Designing a nanobody against a NifB/NifX family protein

The target is a NifB/NifX family molybdenum-iron cluster-binding protein from Bacteroidota.

Target sequence: MKIAIAASENHVKSQVDPHFGRCDWYCFFDTDTKQIEFVENTFRHHIEKAGCEAVDFMSGTGINIAIAGRFGSKVVEAFRANKIQMIVPEKAKTIEEIINQIK

Starting nanobody, numbered sequentially along the chain: QVQLQESGGGLVQAGGSLRLSCAVSGSSSNLYSTGWYRQAPGKQREFVASIYVRGYEAYRDSVKGRFTISRDNAKNTVYLQMNSLKPEDTAVYYCNALYLGSTANRFFYQYWGQGTQVTVSS

Computed backbone of the complex, before any changes:
């Protein structure tokens, strides 16, 4: 599985960000290879369309699952159209905690 | 192999202008965005501006209205026009290219230039 996680900082001990489109970083995790990569969310500087542009990028990376504290309604529509599952953790978690639960 | 060559840096007085260029060589297949980051001494590298393959632009708040990013597809070159320069804009400016890796074992690839110095004197 290929997973994108909204992150507040660019390391695994950082928190899952409460906002998918306005987080500072995305953590990409491949459950098969165990690859972890961070990319800065430069789309957040497009205040009006941040979430939609992030989804466009995400669809091109081949992810199956997106994880954040909240997804905006237009992001939800776009992820459903692209068959990307959305997961909201029940409690505040670090990136590391999410990764360890999936492995 | 993708290579990025920056040019156009230099010394300029506050209020002045510079135009940076980033020539991109290699395949444009899967290119998603090209942009600029900067790093001042003792500070972390920070995002400045980006232009996406679909033509959208993003800017760091502190440069909005002063800096303009553009692309010449015929020359595979991205430009950063920097106007109303301030001493706090002093940094090494790096060109960055982000490629999608959806057909590879990677999510994406990033390539960096070697940087060009911009110095703004007061």
């Amino acid at each position: 599985m290929k997973i994108a996680i909204a992150a507040s900082e660019n390391h695994v001990k950082s928190q899952v960000d409460p906002h998918f489109g306005r987080c500072d970083w995305y953590c990409f995790f491949d459950t098969d290879t165990k690859q972890i990569e961070f990319v800065e969310n430069t789309f957040r500087h497009h205040i009006e369309k941040a979430g939609c542009e992030a989804v466009d990028f995400m669809s091109g990376t081949g992810i199956n699952i997106a994880i954040a504290g909240r997804f905006g309604s237009k992001v939800v529509e776009a992820f459903r159209a692209n068959k990307i599952q959305m997961i909201v953790p029940e409690k505040a978690k670090t990136i590391e905690e999410i990764i360890n639960q999936i492995k | 192999q993708v290579q990025l060559q920056e040019s156009g840096g230099g010394l300029v007085q506050a209020g002045g202008s510079l135009r940076l260029s980033c020539a991109v060589s290699g395949s444009s297949s899967n290119l998603y965005s090209t942009g600029w980051y900067r790093q001042a001494p003792g500070k972390q590298r920070e995002f400045v501006a980006s232009i996406y393959v679909r033509g959208y632009e993003a800017y760091r708040d502190s440069v909005k209205g002063r800096f303009t990013i553009s692309r010449d597809n015929a020359k595979n070159t991205v430009y950063l026009q920097m106007n109303s320069l301030k001493p706090e804009d002093t940094a090494v400016y790096y060109c960055n290219a982000l490629y999608l890796g959806s057909t590879a074992n990677r999510f994406f690839y990033q390539y960096w230039g070697q940087g060009t110095q911009v110095t703004v004197s007061s």

All structures and binding changes here are computational predictions, and none has been checked by measurement.

1. Q: What does Y52T+R54K in CDR2 do to the starting design?

A: The pair is predicted to strengthen binding and becomes the running best. Y52 hydrogen-bonds to target T42 and rests against target F43 and H46, whereas the smaller T52 only grazes that histidine. K54 forms a salt bridge with target D56, which R54 hardly reaches. The charge pairing may outweigh the lost ring contacts, though neither replacement is tested alone.

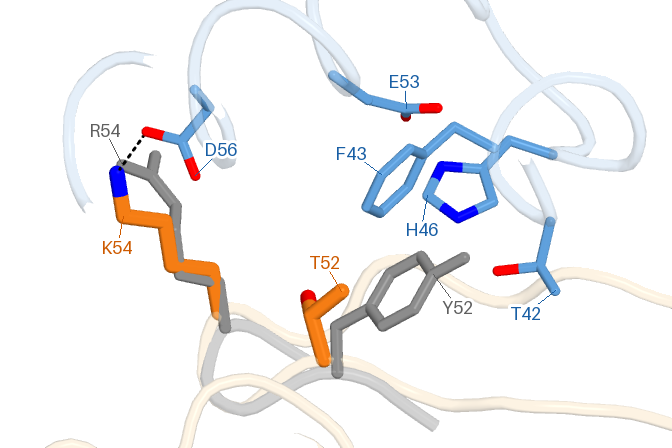
Y52T+R54K near target T42, F43, H46 and D56, with old side chains gray, new ones orange and target residues blue. Only one of the repeated predictions is pictured each time, with dashes for its possible hydrogen bonds; the description keeps to bonds found in a majority of the models.

2. Q: How does Y56W+Y59S+F107Y compare with the running best?

A: The calculation disfavors it. In CDR2, W56 extends the old contact with target E53 to C52 and D56, while position 59 stays marginal. In CDR3, Y107 hydrogen-bonds to the backbone of target F29 and D30 but loses target I63. Binder Y32 also loses its bond to the target E53 backbone. The added contacts apparently fail to repay the losses.

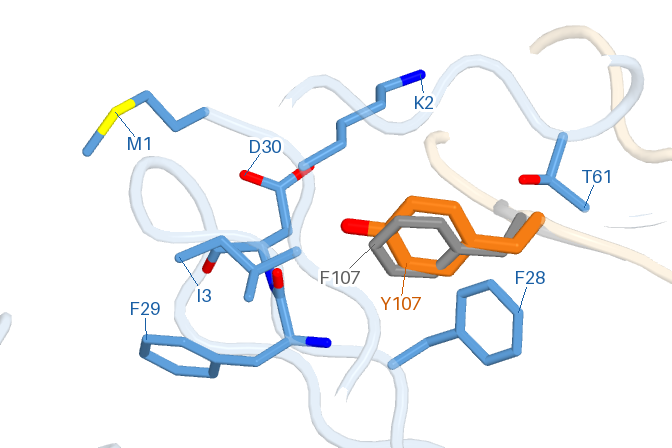
F107Y among target K2, F28, F29, D30 and T61.

3. Q: What happens with A58G in CDR2?

A: Binding is predicted to strengthen, and the replacement is carried forward. The alanine lies against target H45 and H46, which glycine only brushes, but binder S50 gains a hydrogen bond to target H46. Removing the methyl group may let this target loop settle into a better position.

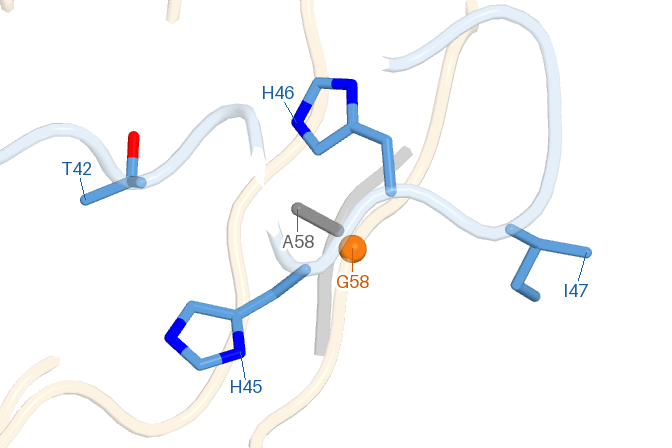
A58G beside target H45, H46 and I47.

4. Q: How does S33Y+G101T fare?

A: This variant is predicted to weaken binding. In CDR1, Y33 reaches target F43 where serine has no lasting contact, and CDR3 position 101 only skims target G60 before and after. Binder F107, however, loses target T61 and I63, a cost that may exceed the value of the new aromatic contact.

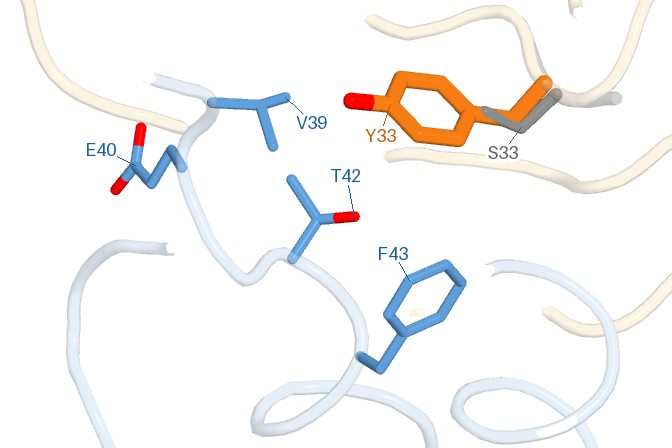
S33Y near target V39, E40, T42 and F43.

5. Q: What comes of E57T+L100P?

A: Predicted binding is essentially unchanged, so the running best stays. In CDR3, proline keeps the leucine's contacts with target F57 and G60. In CDR2, T57 lacks the backbone hydrogen bond that E57 makes to target I47. Elsewhere, binder F107 gains contact with target E37 while binder Y32 and Y59 lose hydrogen bonds, and these shifts seem to cancel.

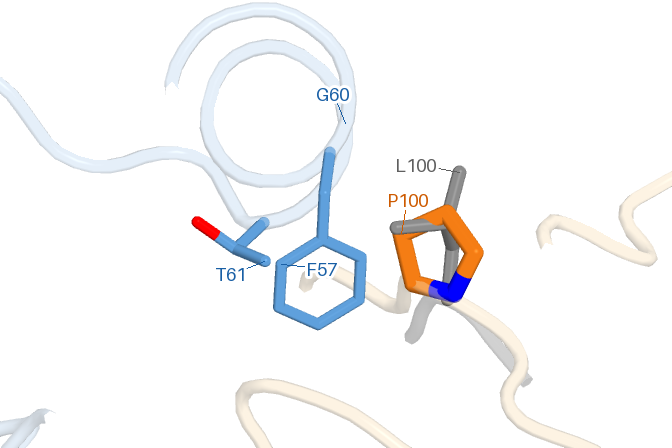
L100P next to target F57, G60 and T61.

6. Q: What is the effect of L98D+Q110R in CDR3?

A: It is strongly disfavored by the calculation, which cannot place the nanobody reliably. Beforehand, L98 sits against target F57, and Q110 is only loosely near target F38 and V39. A carboxylate is costly to bury against an aromatic ring, making L98D the likelier cause, but there are no dependable new contacts to check.

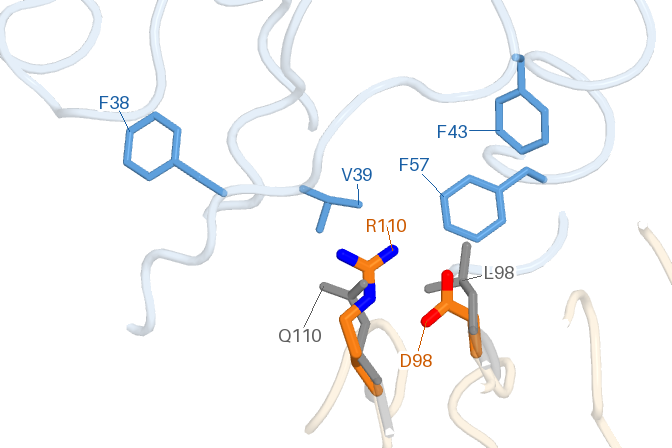
L98D+Q110R near target F38, V39, F43 and F57.

7. Q: Where does T52S+L98Y leave the design?

A: Binding is predicted to weaken greatly. Y98 meets target V39 but gives up the leucine's contact with target F57. Position 52 has only faint contacts either way, and binder Y32 loses a hydrogen bond to target E53. The long, flat tyrosine may fit poorly in the space leucine fills.

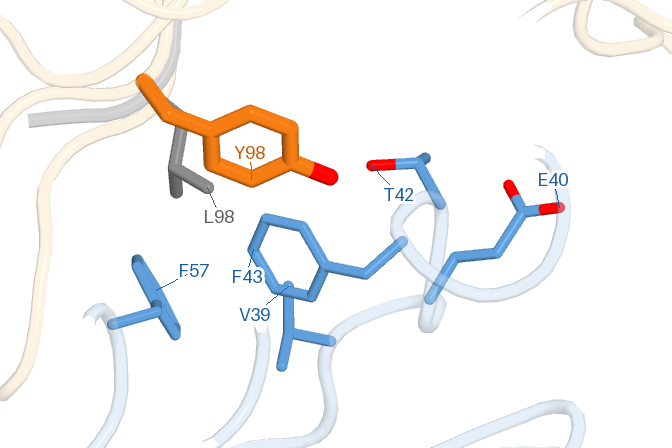
L98Y near target V39, F43 and F57.

8. Q: What does S33Y+L100P+T103S do?

A: The calculation favors it, making it the running best. Y33 now lies against target F43 and F57 and hydrogen-bonds to the latter's backbone, while neighboring binder Y32 lets go of target F43 and E53. P100 retains target F57 and G60, and CDR3 position 103 stays out of contact. Binder T52 gains target F43 and E53, and binder L98 gains target V39. Better coverage of this hydrophobic patch is a plausible explanation, although S33Y also appears in disfavored variant 4, so context seems to matter.

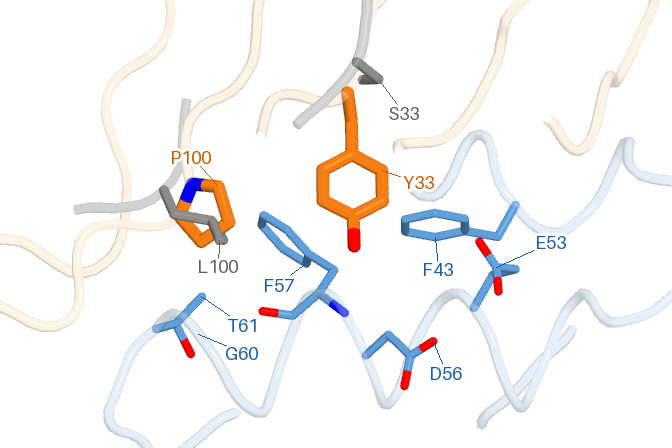
L100P and S33Y near target F43, F57 and G60.

9. Q: How does R106N+F108R in CDR3 turn out?

A: A large weakening of binding is predicted. N106 loses the salt bridge to target E37. F108 nestles among target F28, E37, V39 and F57, whereas R108 keeps only a glancing contact with that glutamate. Binder F107 also slips from target K2 and I63 toward Q35 and I36. Moving the positive charge along the loop appears to replace neither the ion pair nor the ring.

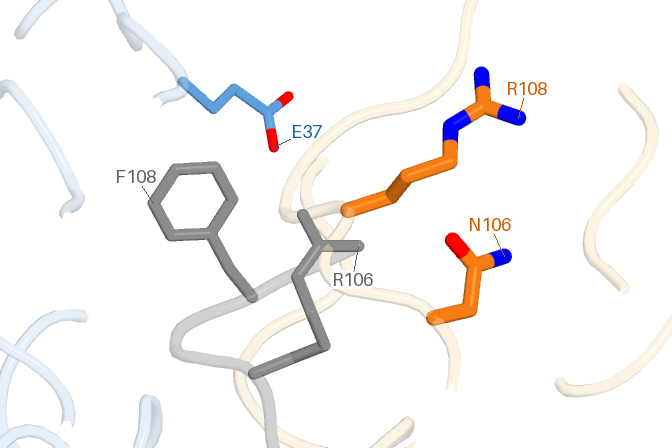
F108R and R106N near target E37, with the old binder laid onto the new pose.

10. Q: What about S102E+F107Y in CDR3?

A: This pair is heavily disfavored by the calculation. E102 loses the main-chain hydrogen bond between S102 and target G60. As in variant 2, Y107 bonds to the backbone of target F29 and D30 and loses target I63. The hydroxyl may draw the ring away from its hydrophobic seat, but its effect cannot be separated from that of S102E.

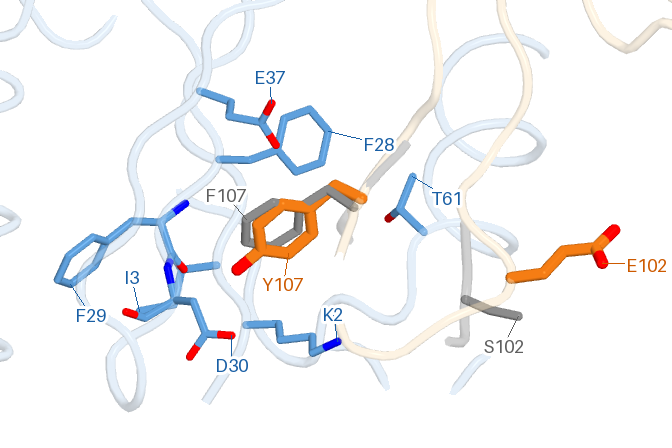
F107Y and S102E with target K2, F28, F29, D30 and T61.

11. Q: What does Y56R do on its own?

A: It is predicted to weaken binding. Binder Y56 rests along target E48, K49 and E53, with a backbone hydrogen bond to target H46. Arginine gains a salt bridge to target E53, but loses the E48 and H46 contacts and brings positive charge close to target K49. A neutral ring probably suits this mixed-charge surface better.

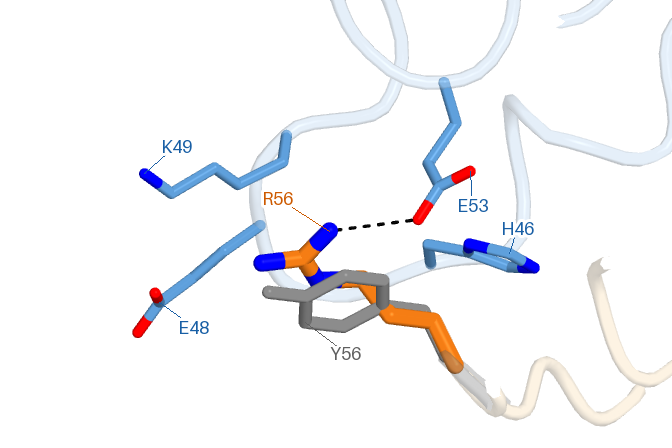
Y56R beside target H46, E48, K49 and E53.

12. Q: How does G58T+L98Y+G101Y compare?

A: The calculation strongly disfavors it and finds no trustworthy binding arrangement. In the running best, G58 is close to target H45 and H46, L98 contacts target V39 and F57, and G101 skirts target G60 and T61. Every replacement adds bulk, so crowding is plausible, though its location is uncertain.

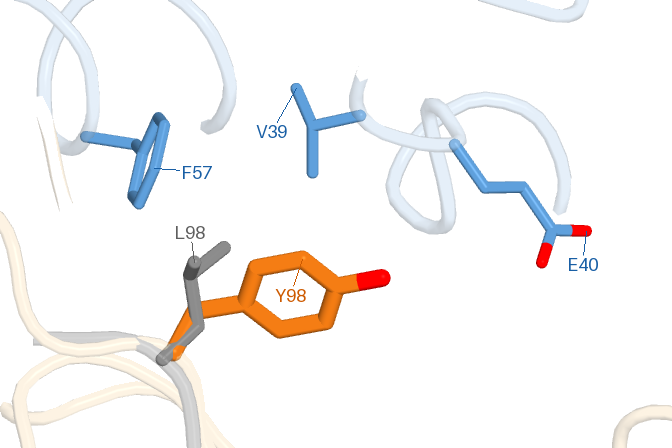
L98Y near target V39, E40 and F57.

13. Q: What changes with E57I in CDR2?

A: Predicted binding stays about level, and the replacement is not kept. Binder E57 bonds to target H46 through its backbone, while isoleucine only brushes target H46 and I47. Together with variant 5, this suggests that the glutamate side chain contributes little.

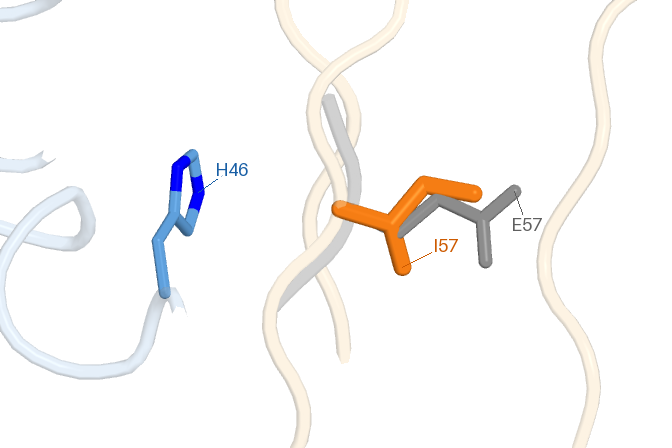
E57I beside target H46.

14. Q: What follows from S50E+T52I in CDR2?

A: Binding is predicted to weaken sharply, and the modelled complex is unreliable. S50 normally hydrogen-bonds to target H46, while T52 touches target F43 and hydrogen-bonds to target E53. Both hydroxyls disappear in favor of larger side chains, one of them charged, which this close-fitting region may be unable to accommodate.

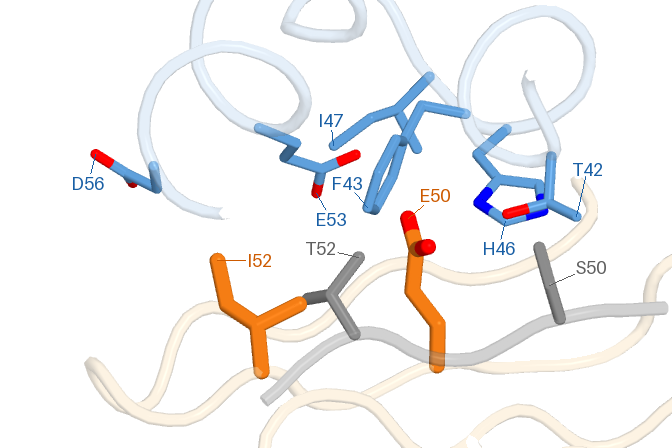
T52I and S50E near target F43, H46 and E53.

15. Q: How does G58T+L98Y+G101A fare?

A: It is strongly disfavored by the calculation, again without a credible placement. It differs from variant 12 only in having alanine at 101, near target G60 and T61, so a bulky ring there is not needed for the poor result. Suspicion shifts to G58T beside the target histidines and L98Y at target V39 and F57.

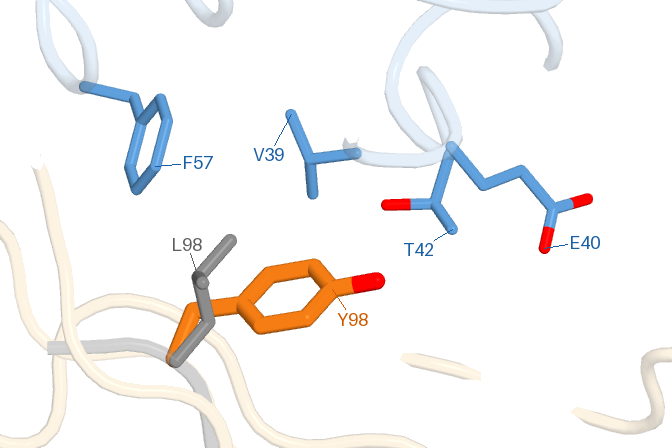
L98Y with target V39, E40, T42 and F57.

16. Q: What is the result of S28P+G101T?

A: The pair is predicted to strengthen binding and becomes the running best. CDR1 position 28 makes no lasting target contact as either residue. T101 forms a main-chain hydrogen bond with target G60, and the backbones of binder S103 and R106 gain bonds to target K2. CDR3 seems better seated, and proline may stiffen CDR1. G101T makes no such bond in variant 4, so its value may depend on the surrounding sequence.

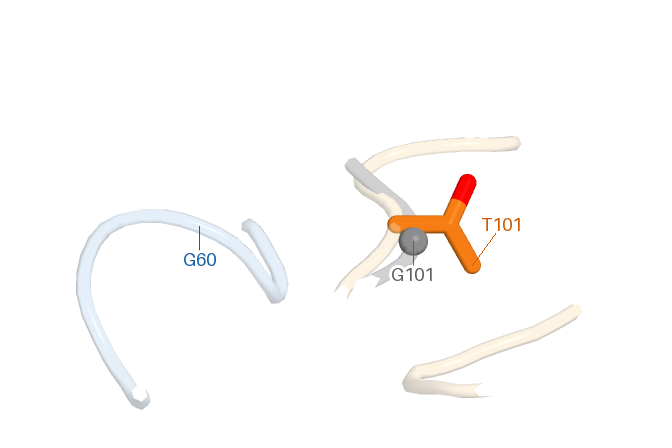
G101T beside target G60.

17. Q: What does R106Y do in CDR3?

A: The calculation disfavors it. The salt bridge to target E37 and the backbone bond to target K2 both go, leaving tyrosine in light contact with target K2, Q35 and T61. This single replacement supports the inference that a positive charge opposite target E37 is useful.

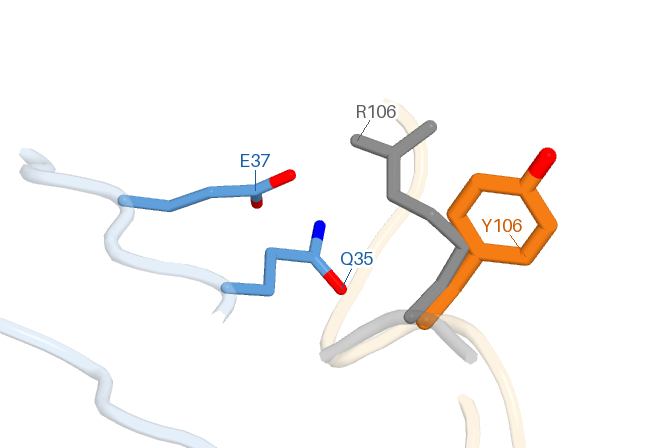
R106Y near target Q35 and E37.

18. Q: What happens with Y33S+Y59E?

A: Little change in binding is predicted, and the running best is retained. S33 gives up target F43 and F57, but binder Y32 steps in, contacting target F43 and hydrogen-bonding to target D56 and the E53 backbone. Binder T52 and K54 lose contact with target E53, and position 59 remains peripheral. The neighboring CDR1 tyrosines seem able to cover for each other.

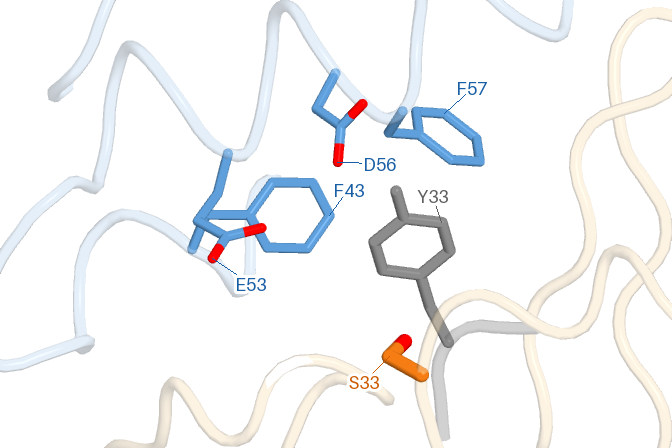
Y33S near target F43, E53, D56 and F57.

19. Q: How does S50V+F108V compare?

A: Binding is predicted to weaken. V50 trades the hydrogen bond to target H46 for nonpolar contact with target T42 and H46. V108 keeps target V39 and F57 and bonds to target E37 through its backbone, but no longer reaches target F28. Other contacts reshuffle, with binder S102 switching from target G60 to K2. The lost hydroxyl and the smaller CDR3 anchor could each contribute.

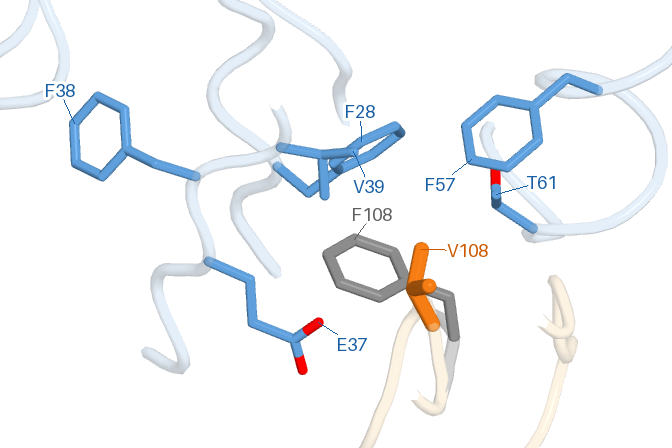
F108V among target F28, E37, V39 and F57.

The overall best is variant 16, which carries S28P+S33Y+Y52T+R54K+A58G+L100P+G101T+T103S. It is predicted to bind far more strongly than the starting design, and its interface is modelled with confidence.

Final sequence: QVQLQESGGGLVQAGGSLRLSCAVSGSPSNLYYTGWYRQAPGKQREFVASITVKGYEGYRDSVKGRFTISRDNAKNTVYLQMNSLKPEDTAVYYCNALYPTSSANRFFYQYWGQGTQVTVSS

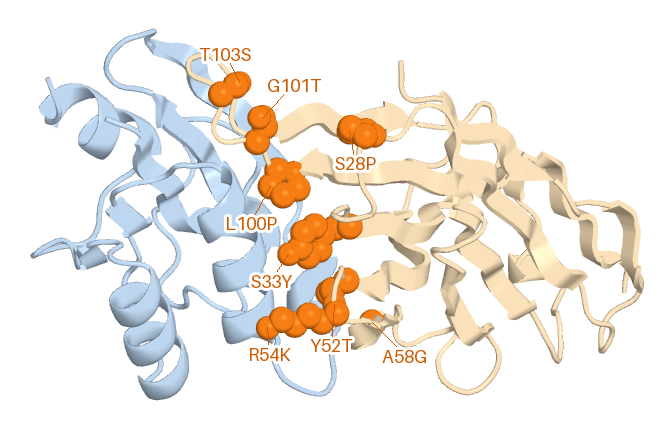
The whole final complex, with the target pale blue, the binder pale orange and side chains that differ from the start as orange spheres.

What does this target want from a binder? The predictions favor hydrophobic coverage of target F28, V39, F43 and F57, supplied by binder L98, F108, proline or leucine at 100, and a CDR1 tyrosine at 32 or 33. Binder F107 extends that surface over target K2, F28, F29 and D30, while the CDR3 backbone bonds to target G60 and K2. Framework F47 contacts target T42 and H45 in both the starting and final designs.

Around the target histidines and the nearby helix, the calculations favor small residues: S50 bonding to target H46, T52 bonding to target E53, and glycine at 58. They also favor a neutral tyrosine at binder position 56, with positive charges at K54 and R106 facing target D56 and E37. Binder positions 57 and 59 look comparatively tolerant.

The clearest things to avoid, each disfavored on its own, are arginine at 56 near target K49 and tyrosine in place of R106. Charge or tyrosine at 98, tyrosine at 107, loss of the ring at 108, glutamate at 102 and larger residues at 50 or threonine at 58 also appear only in disfavored variants, although always alongside other replacements.